Client: An arginine on one of the target's helices stands out, with several binder residues gathered around it. The target is a VapC family toxin from a type II toxin-antitoxin system in Acidimicrobiia.

Target sequence: MALVVDDHLLLDLLTETHPAWLADELQRHTVYTTGSWFYRVALAMRRWTGSGALSSRLTDLDPADQRRLLDKIGQLPEWIGLIGPRVLVPVMADLAVHRQPNLLTAEALAAALVTEATICVSVDSPLLRSGAADLEIGYRLV

Starting design, a 94-residue minibinder: RRFSRAEFERRRRFAESFLEKLLASGFKVSDDPFDPDGYSAEDIREIALIALNLYEEHGDFEPVARFLSRVFKDPEEAALAFRVFKEVYGEESQ

A model of the two together, with the target as the first chain:
Amino acid sequence: MALVVDDHLLLDLLTETHPAWLADELQRHTVYTTGSWFYRVALAMRRWTGSGALSSRLTDLDPADQRRLLDKIGQLPEWIGLIGPRVLVPVMADLAVHRQPNLLTAEALAAALVTEATICVSVDSPLLRSGAADLEIGYRLV
Amino acid sequence: RRFSRAEFERRRRFAESFLEKLLASGFKVSDDPFDPDGYSAEDIREIALIALNLYEEHGDFEPVARFLSRVFKDPEEAALAFRVFKEVYGEESQ
Repeated sequence: MALVVDDHLLLDLLTETHPAWLADELQRHTVYTTGSWFYRVALAMRRWTGSGALSSRLTDLDPADQRRLLDKIGQLPEWIGLIGPRVLVPVMADLAVHRQPNLLTAEALAAALVTEATICVSVDSPLLRSGAADLEIGYRLV
Repeated sequence: RRFSRAEFERRRRFAESFLEKLLASGFKVSDDPFDPDGYSAEDIREIALIALNLYEEHGDFEPVARFLSRVFKDPEEAALAFRVFKEVYGEESQ
């Protein structure tokens, strides 16, 4: 079973703020993320402002963990694949015609459709959950 | 999934072989990011690796055919890509 991980879960993985068993479980699967989700993580790490959902999580880390995260910026683990826009945009465009999801949701749904993956999140997204259900895409909150 | 160095090199070689055979069959790559019908060499390598993951996950060519039909809107291109995928997989699995 393939998985597409969201920005919150990706941040958990990069900061190692997840239970140890979670990374071990995910690594037994083919794991992808989207360009937009990776960009949002990188942006949160650069801003360190605490004003958004992702960046506020970073202000809660102690200085050693913050430094460790900064050392990892731009370093996606080899076991996580990044799905590019050339693969996704044709499917995203089809979704936009019929459902009009926002860009982030459309990209995630397209990624799951083309890879036959389950969408895996660490923070529930009702819009994404609803879109996944409509398309019979697996959705997993961890 | 975490890959050993040998597995990583095998996957890289698979993607390159797929690209080479696809080009040899007359498929055209495009470096123009604004060409709505164009695919770069990097796009083709990515497509090959996703297809390989699908085959290895399912043990069946059906998910591969379905994926290629979604990515390549031209049915002739999708069929060519599928034939090339099967050829490369057969050769690399020997």

Consultant: That arginine is the target's R86. Every structure and binding outcome here is predicted by computer, with nothing measured experimentally.

Client: What does the binder substitution K73N do?

Consultant: K73 forms a salt bridge with the target's D94. The predicted effect is neutral, so the starting design remains the parent. N73 only grazes target P90, while binder Y39 gains a hydrogen bond to R86. The bridge seems dispensable.

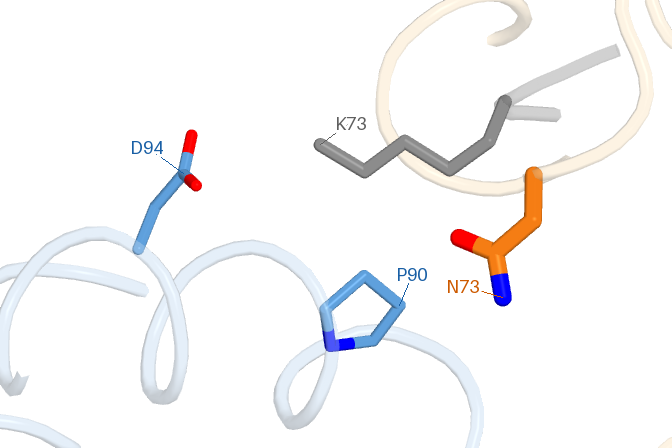
K73N near target P90 and D94, with the old side chain gray, the new one orange and target residues blue. The close-ups each come from a single predicted structure, whose polar contacts are dashed; some don't hold up in repeat predictions, and the text doesn't count them.

Client: And R1I+R70H?

Consultant: R1 makes backbone-to-backbone hydrogen bonds with target H29 and W79, and R70 hydrogen-bonds to target L113's backbone. This design is predicted to bind far worse, with no reliable placement. Histidine may lack arginine's reach, but either substitution could be responsible.

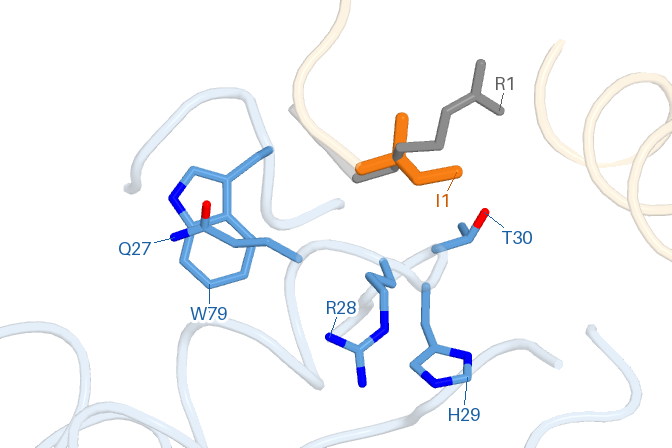
R1I beside target H29 and W79.

Client: What about R1I+I50M?

Consultant: Besides R1, this changes I50, which rests against target Y32 and V87. The predicted effect is strongly negative, and the binding arrangement is uncertain. R1I is a shared suspect, though flexible methionine may also fit less snugly than isoleucine.

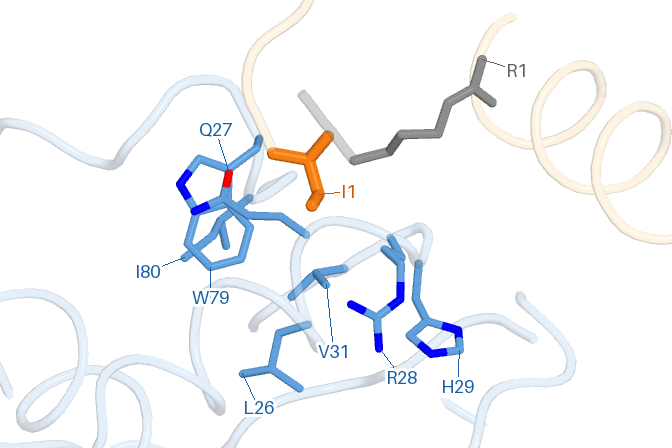
R1I near target H29 and W79, with the variant laid onto the parent's pose.

Client: How does F67K+E92F fare?

Consultant: F67 lies against target V114; E92 has no lasting target contact. It is predicted to bind much worse, without a dependable pose. Putting lysine's charge against a hydrophobic patch is a plausible cause.

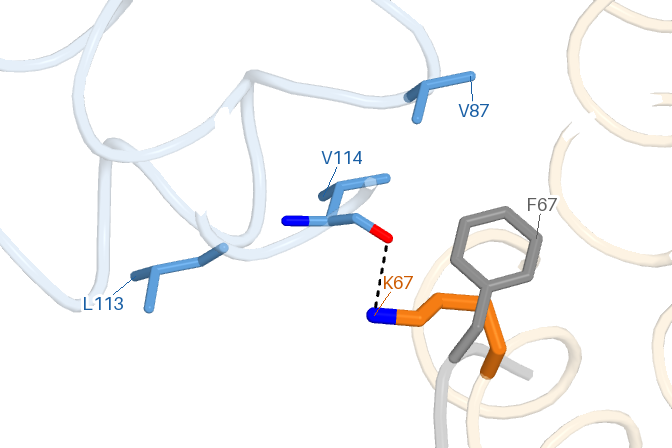
F67K with target V87, L113 and V114.

Client: R70S+E76A?

Consultant: R70 holds the bond to L113's backbone, while E76 makes no steady target contact. The predicted effect is sharply negative, leaving no trustworthy complex. Serine is probably too short to stand in for arginine, although E76A may contribute.

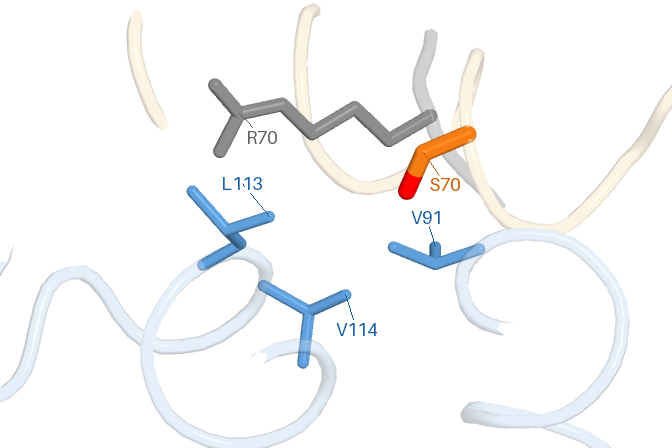
R70S with target V91, L113 and V114.

Client: What happens with I50F+F67Y?

Consultant: I50 covers target Y32 and V87, and F67 covers V114. The design is predicted to bind far worse, and its position is unresolved. Added bulk and a hydroxyl may not fit this largely hydrophobic surface.

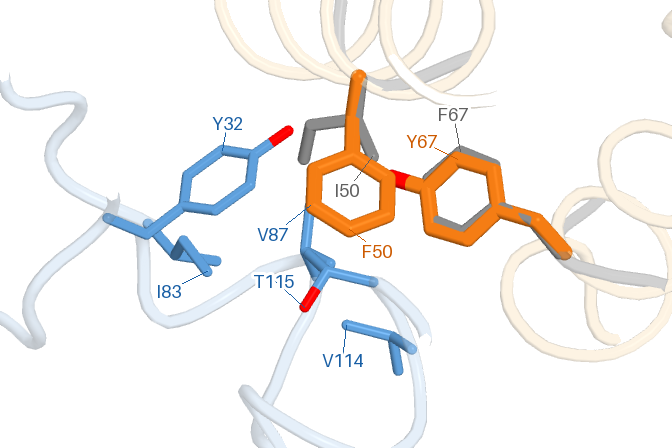
I50F+F67Y near target Y32, V87 and V114, with the variant laid onto the parent's pose.

Client: And F8L+Y39F?

Consultant: F8 has no consistent target contact, and Y39 leans on R86. The predicted effect is positive, making this the parent. L8 brushes target E78, and F39 still meets R86. The ring appears sufficient without its hydroxyl, but the contacts don't explain the gain.

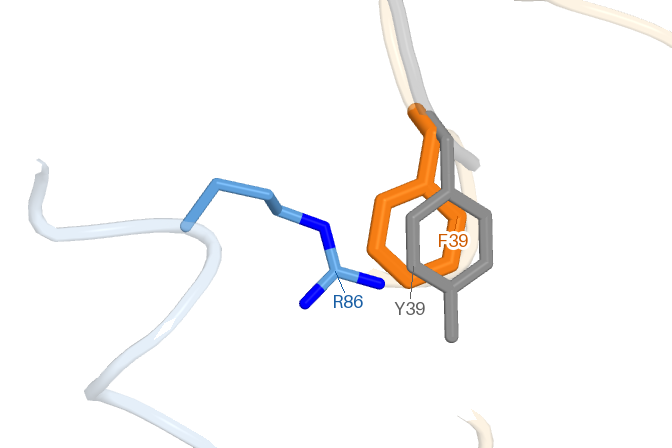
Y39F beside target R86.

Client: From there, L8A+D43E?

Consultant: L8 skims target E78, and D43 sits against R86. This one is predicted to bind worse. Both contacts persist and binder D35's backbone bonds to R86, but binder E46 and F67 lose target V87. The longer acid or the smaller helix residue may shift the packing.

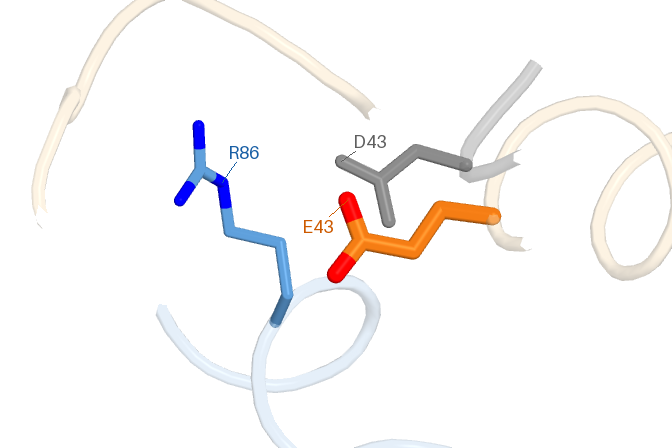
D43E beside target R86.

Client: What of F39W+N53K?

Consultant: F39 rests on R86; N53 touches target T30 and hydrogen-bonds to Y32. The predicted effect is heavily negative, with no convincing pose. Tryptophan may crowd R86, or lysine may be unable to reproduce asparagine's short-range bond.

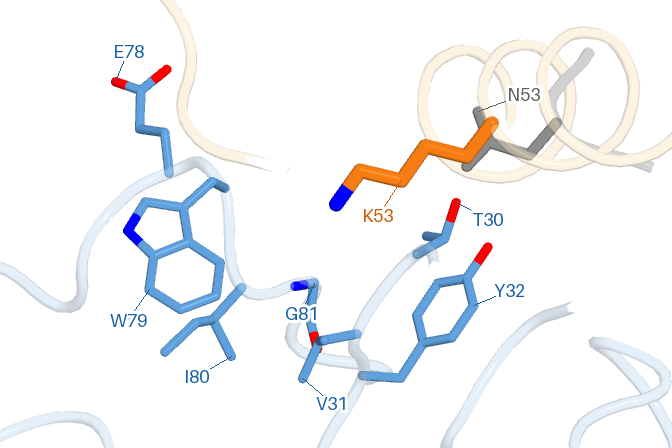
N53K with target T30, V31 and Y32.

Client: How about L54V+E57Q?

Consultant: L54 packs against target T115 and E116, while E57 touches target M1 and bonds to its backbone. It is predicted to bind much worse. Q57 keeps those contacts and adds a hydrogen bond to T30, but V54 loses steady contact and binder F67 leaves V87. Valine looks too short, though losing the charge at 57 could matter too.

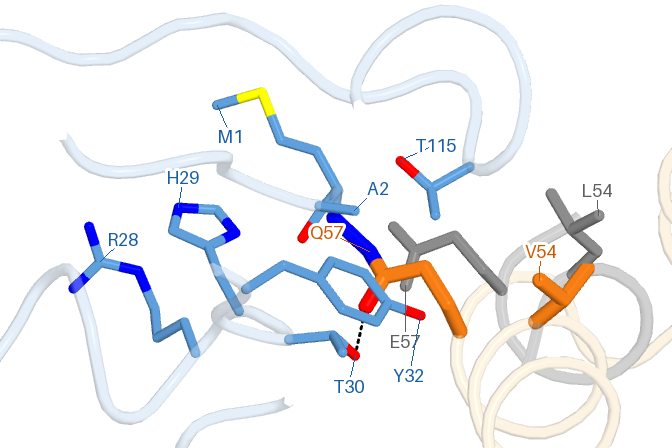
L54V+E57Q with target M1, T30 and T115.

Client: R1Y+E57S?

Consultant: In this parent, R1 pairs its backbone with target H29's, and E57 holds M1. The predicted effect is negative. Y1 merely grazes target Q27 and W79, and S57 hardly reaches M1. Binder F67 loses V87, while binder F3 gains target W79 and binder H58 bonds to E116. Those additions apparently cannot replace the lost backbone bonds.

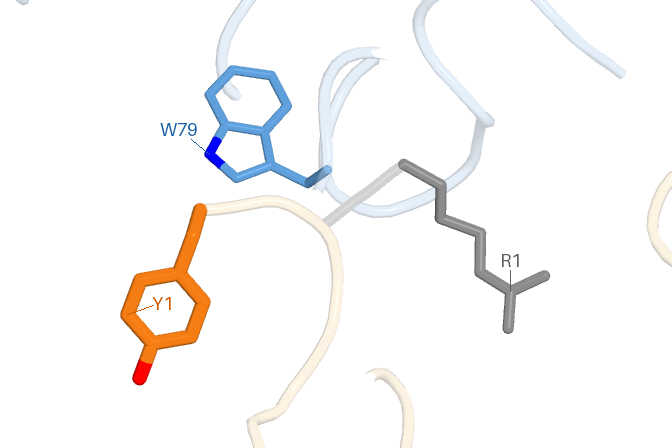
R1Y near target W79, with the parent laid onto the new pose.

Client: And R1Y+L54F?

Consultant: R1 has that H29 pairing, and L54 contacts target T115 and E116. The design is predicted to bind far worse. Both new residues retain those contacts, and binder F3 and D35 gain W79 and R86 respectively. However, binder E46 and F67 lose V87, and R70 loses its L113 bond. The ring at 54 may wedge the surfaces apart, though R1Y is not cleared.

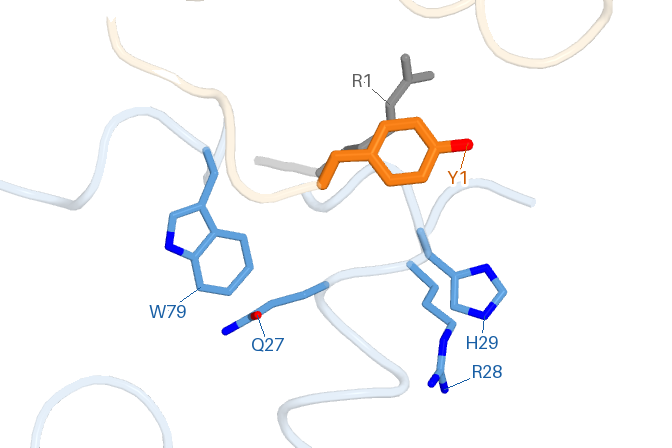
R1Y with target Q27, R28, H29 and W79.

Client: What does R1K+F67L give?

Consultant: R1 bonds to target H29, and F67 spans target V87 and V114. It is predicted to bind better and becomes the parent. K1 pairs with the backbones of H29 and W79, and L67 keeps V114. Binder D35's backbone bonds to R86, D43 reaches V87, and I50 reaches T115. Smaller leucine may let the helices settle while lysine preserves the charge, but neither earns sole credit.

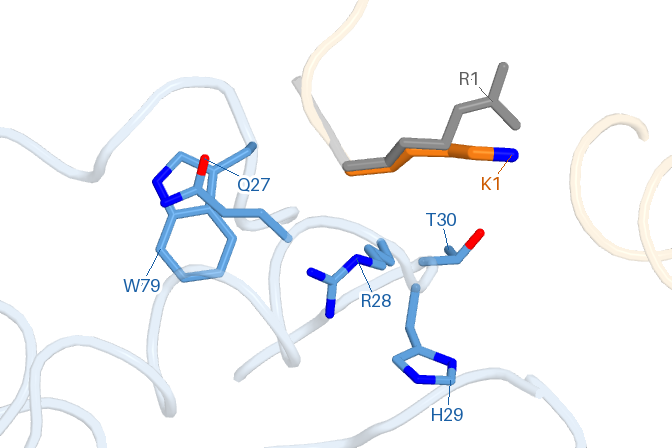
R1K beside target H29 and W79.

Client: E77K?

Consultant: E77 has no stable contact with the target. The predicted effect is positive, so this is now the parent. K77 has none either, but binder R70 gains a salt bridge with target E116, while D43 loses V87. The benefit seems indirect, perhaps from a charge better suited to this acidic target.

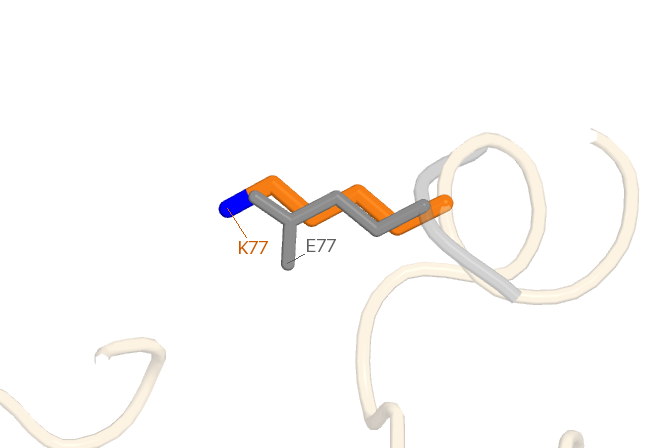
E77K, with no target residue close enough to draw.

Client: And S69R?

Consultant: S69 also lacks a steady target contact. Predicted binding is about the same, and the parent stays. R69 finds no partner either, suggesting that extra positive charge does not help everywhere.

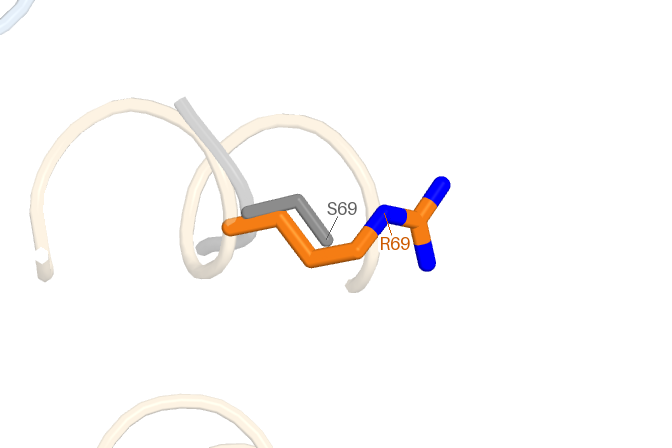
S69R, with no target residue near enough to show.

Client: What about R2V+R5E?

Consultant: R2 forms a salt bridge with target E78 and lies on W79; R5 has no regular target contact. This design is predicted to bind worse. V2 touches Q27 and W79 but cannot form the bridge, and E5 stays unengaged. Losing positive charge near E78 is a likely reason.

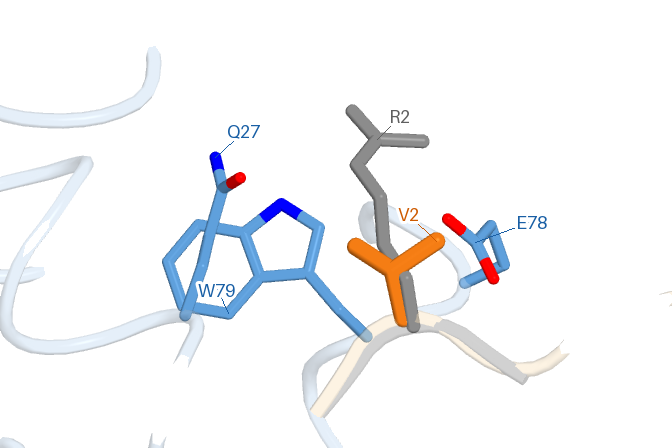
R2V with target Q27, E78 and W79.

Client: Which design is best overall?

Consultant: The one carrying R1K+F8L+Y39F+F67L+E77K. It is predicted to bind far better than the start, with a confidently modelled interface.

Final sequence: KRFSRAELERRRRFAESFLEKLLASGFKVSDDPFDPDGFSAEDIREIALIALNLYEEHGDFEPVARLLSRVFKDPEKAALAFRVFKEVYGEESQ

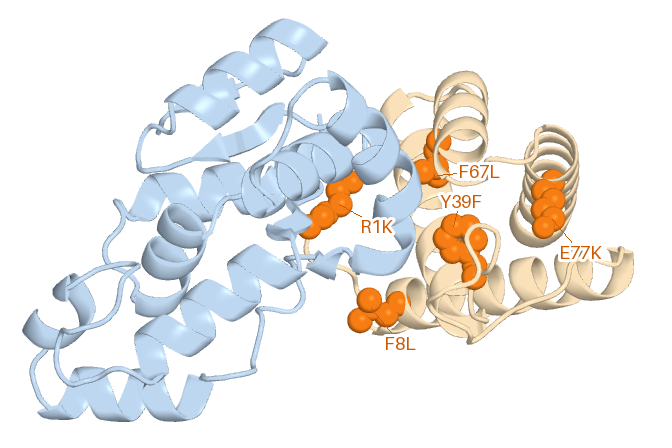
The final complex, with the target pale blue, the binder pale orange and side chains that differ from the start as orange spheres.

Client: So what does this target want?

Consultant: The predictions favor surrounding target R86 with the binder's F39 ring, short D43 and the backbones of D35 and G38. They favor medium-sized aliphatic side chains at binder positions 47, 50, 54 and 67, covering target V87, V114 and T115.

Around that patch, they favor keeping the binder's hydrogen bonds from E46 to target G84, N53 to Y32 and E57 to M1. Basic binder residues suit the edges: K1 pairs its backbone with H29 and W79, R2 meets E78, and R66 and R70 meet E116. Lysine is also preferred to glutamate at binder 77, while K73's bridge looks optional.

They disfavor hydrophobic replacements at binder 1 and 2, rings at 50 and 54, polar groups at 67, and shorter side chains at 54, 57 and 70. Those warnings come from paired substitutions, so each remains an inference.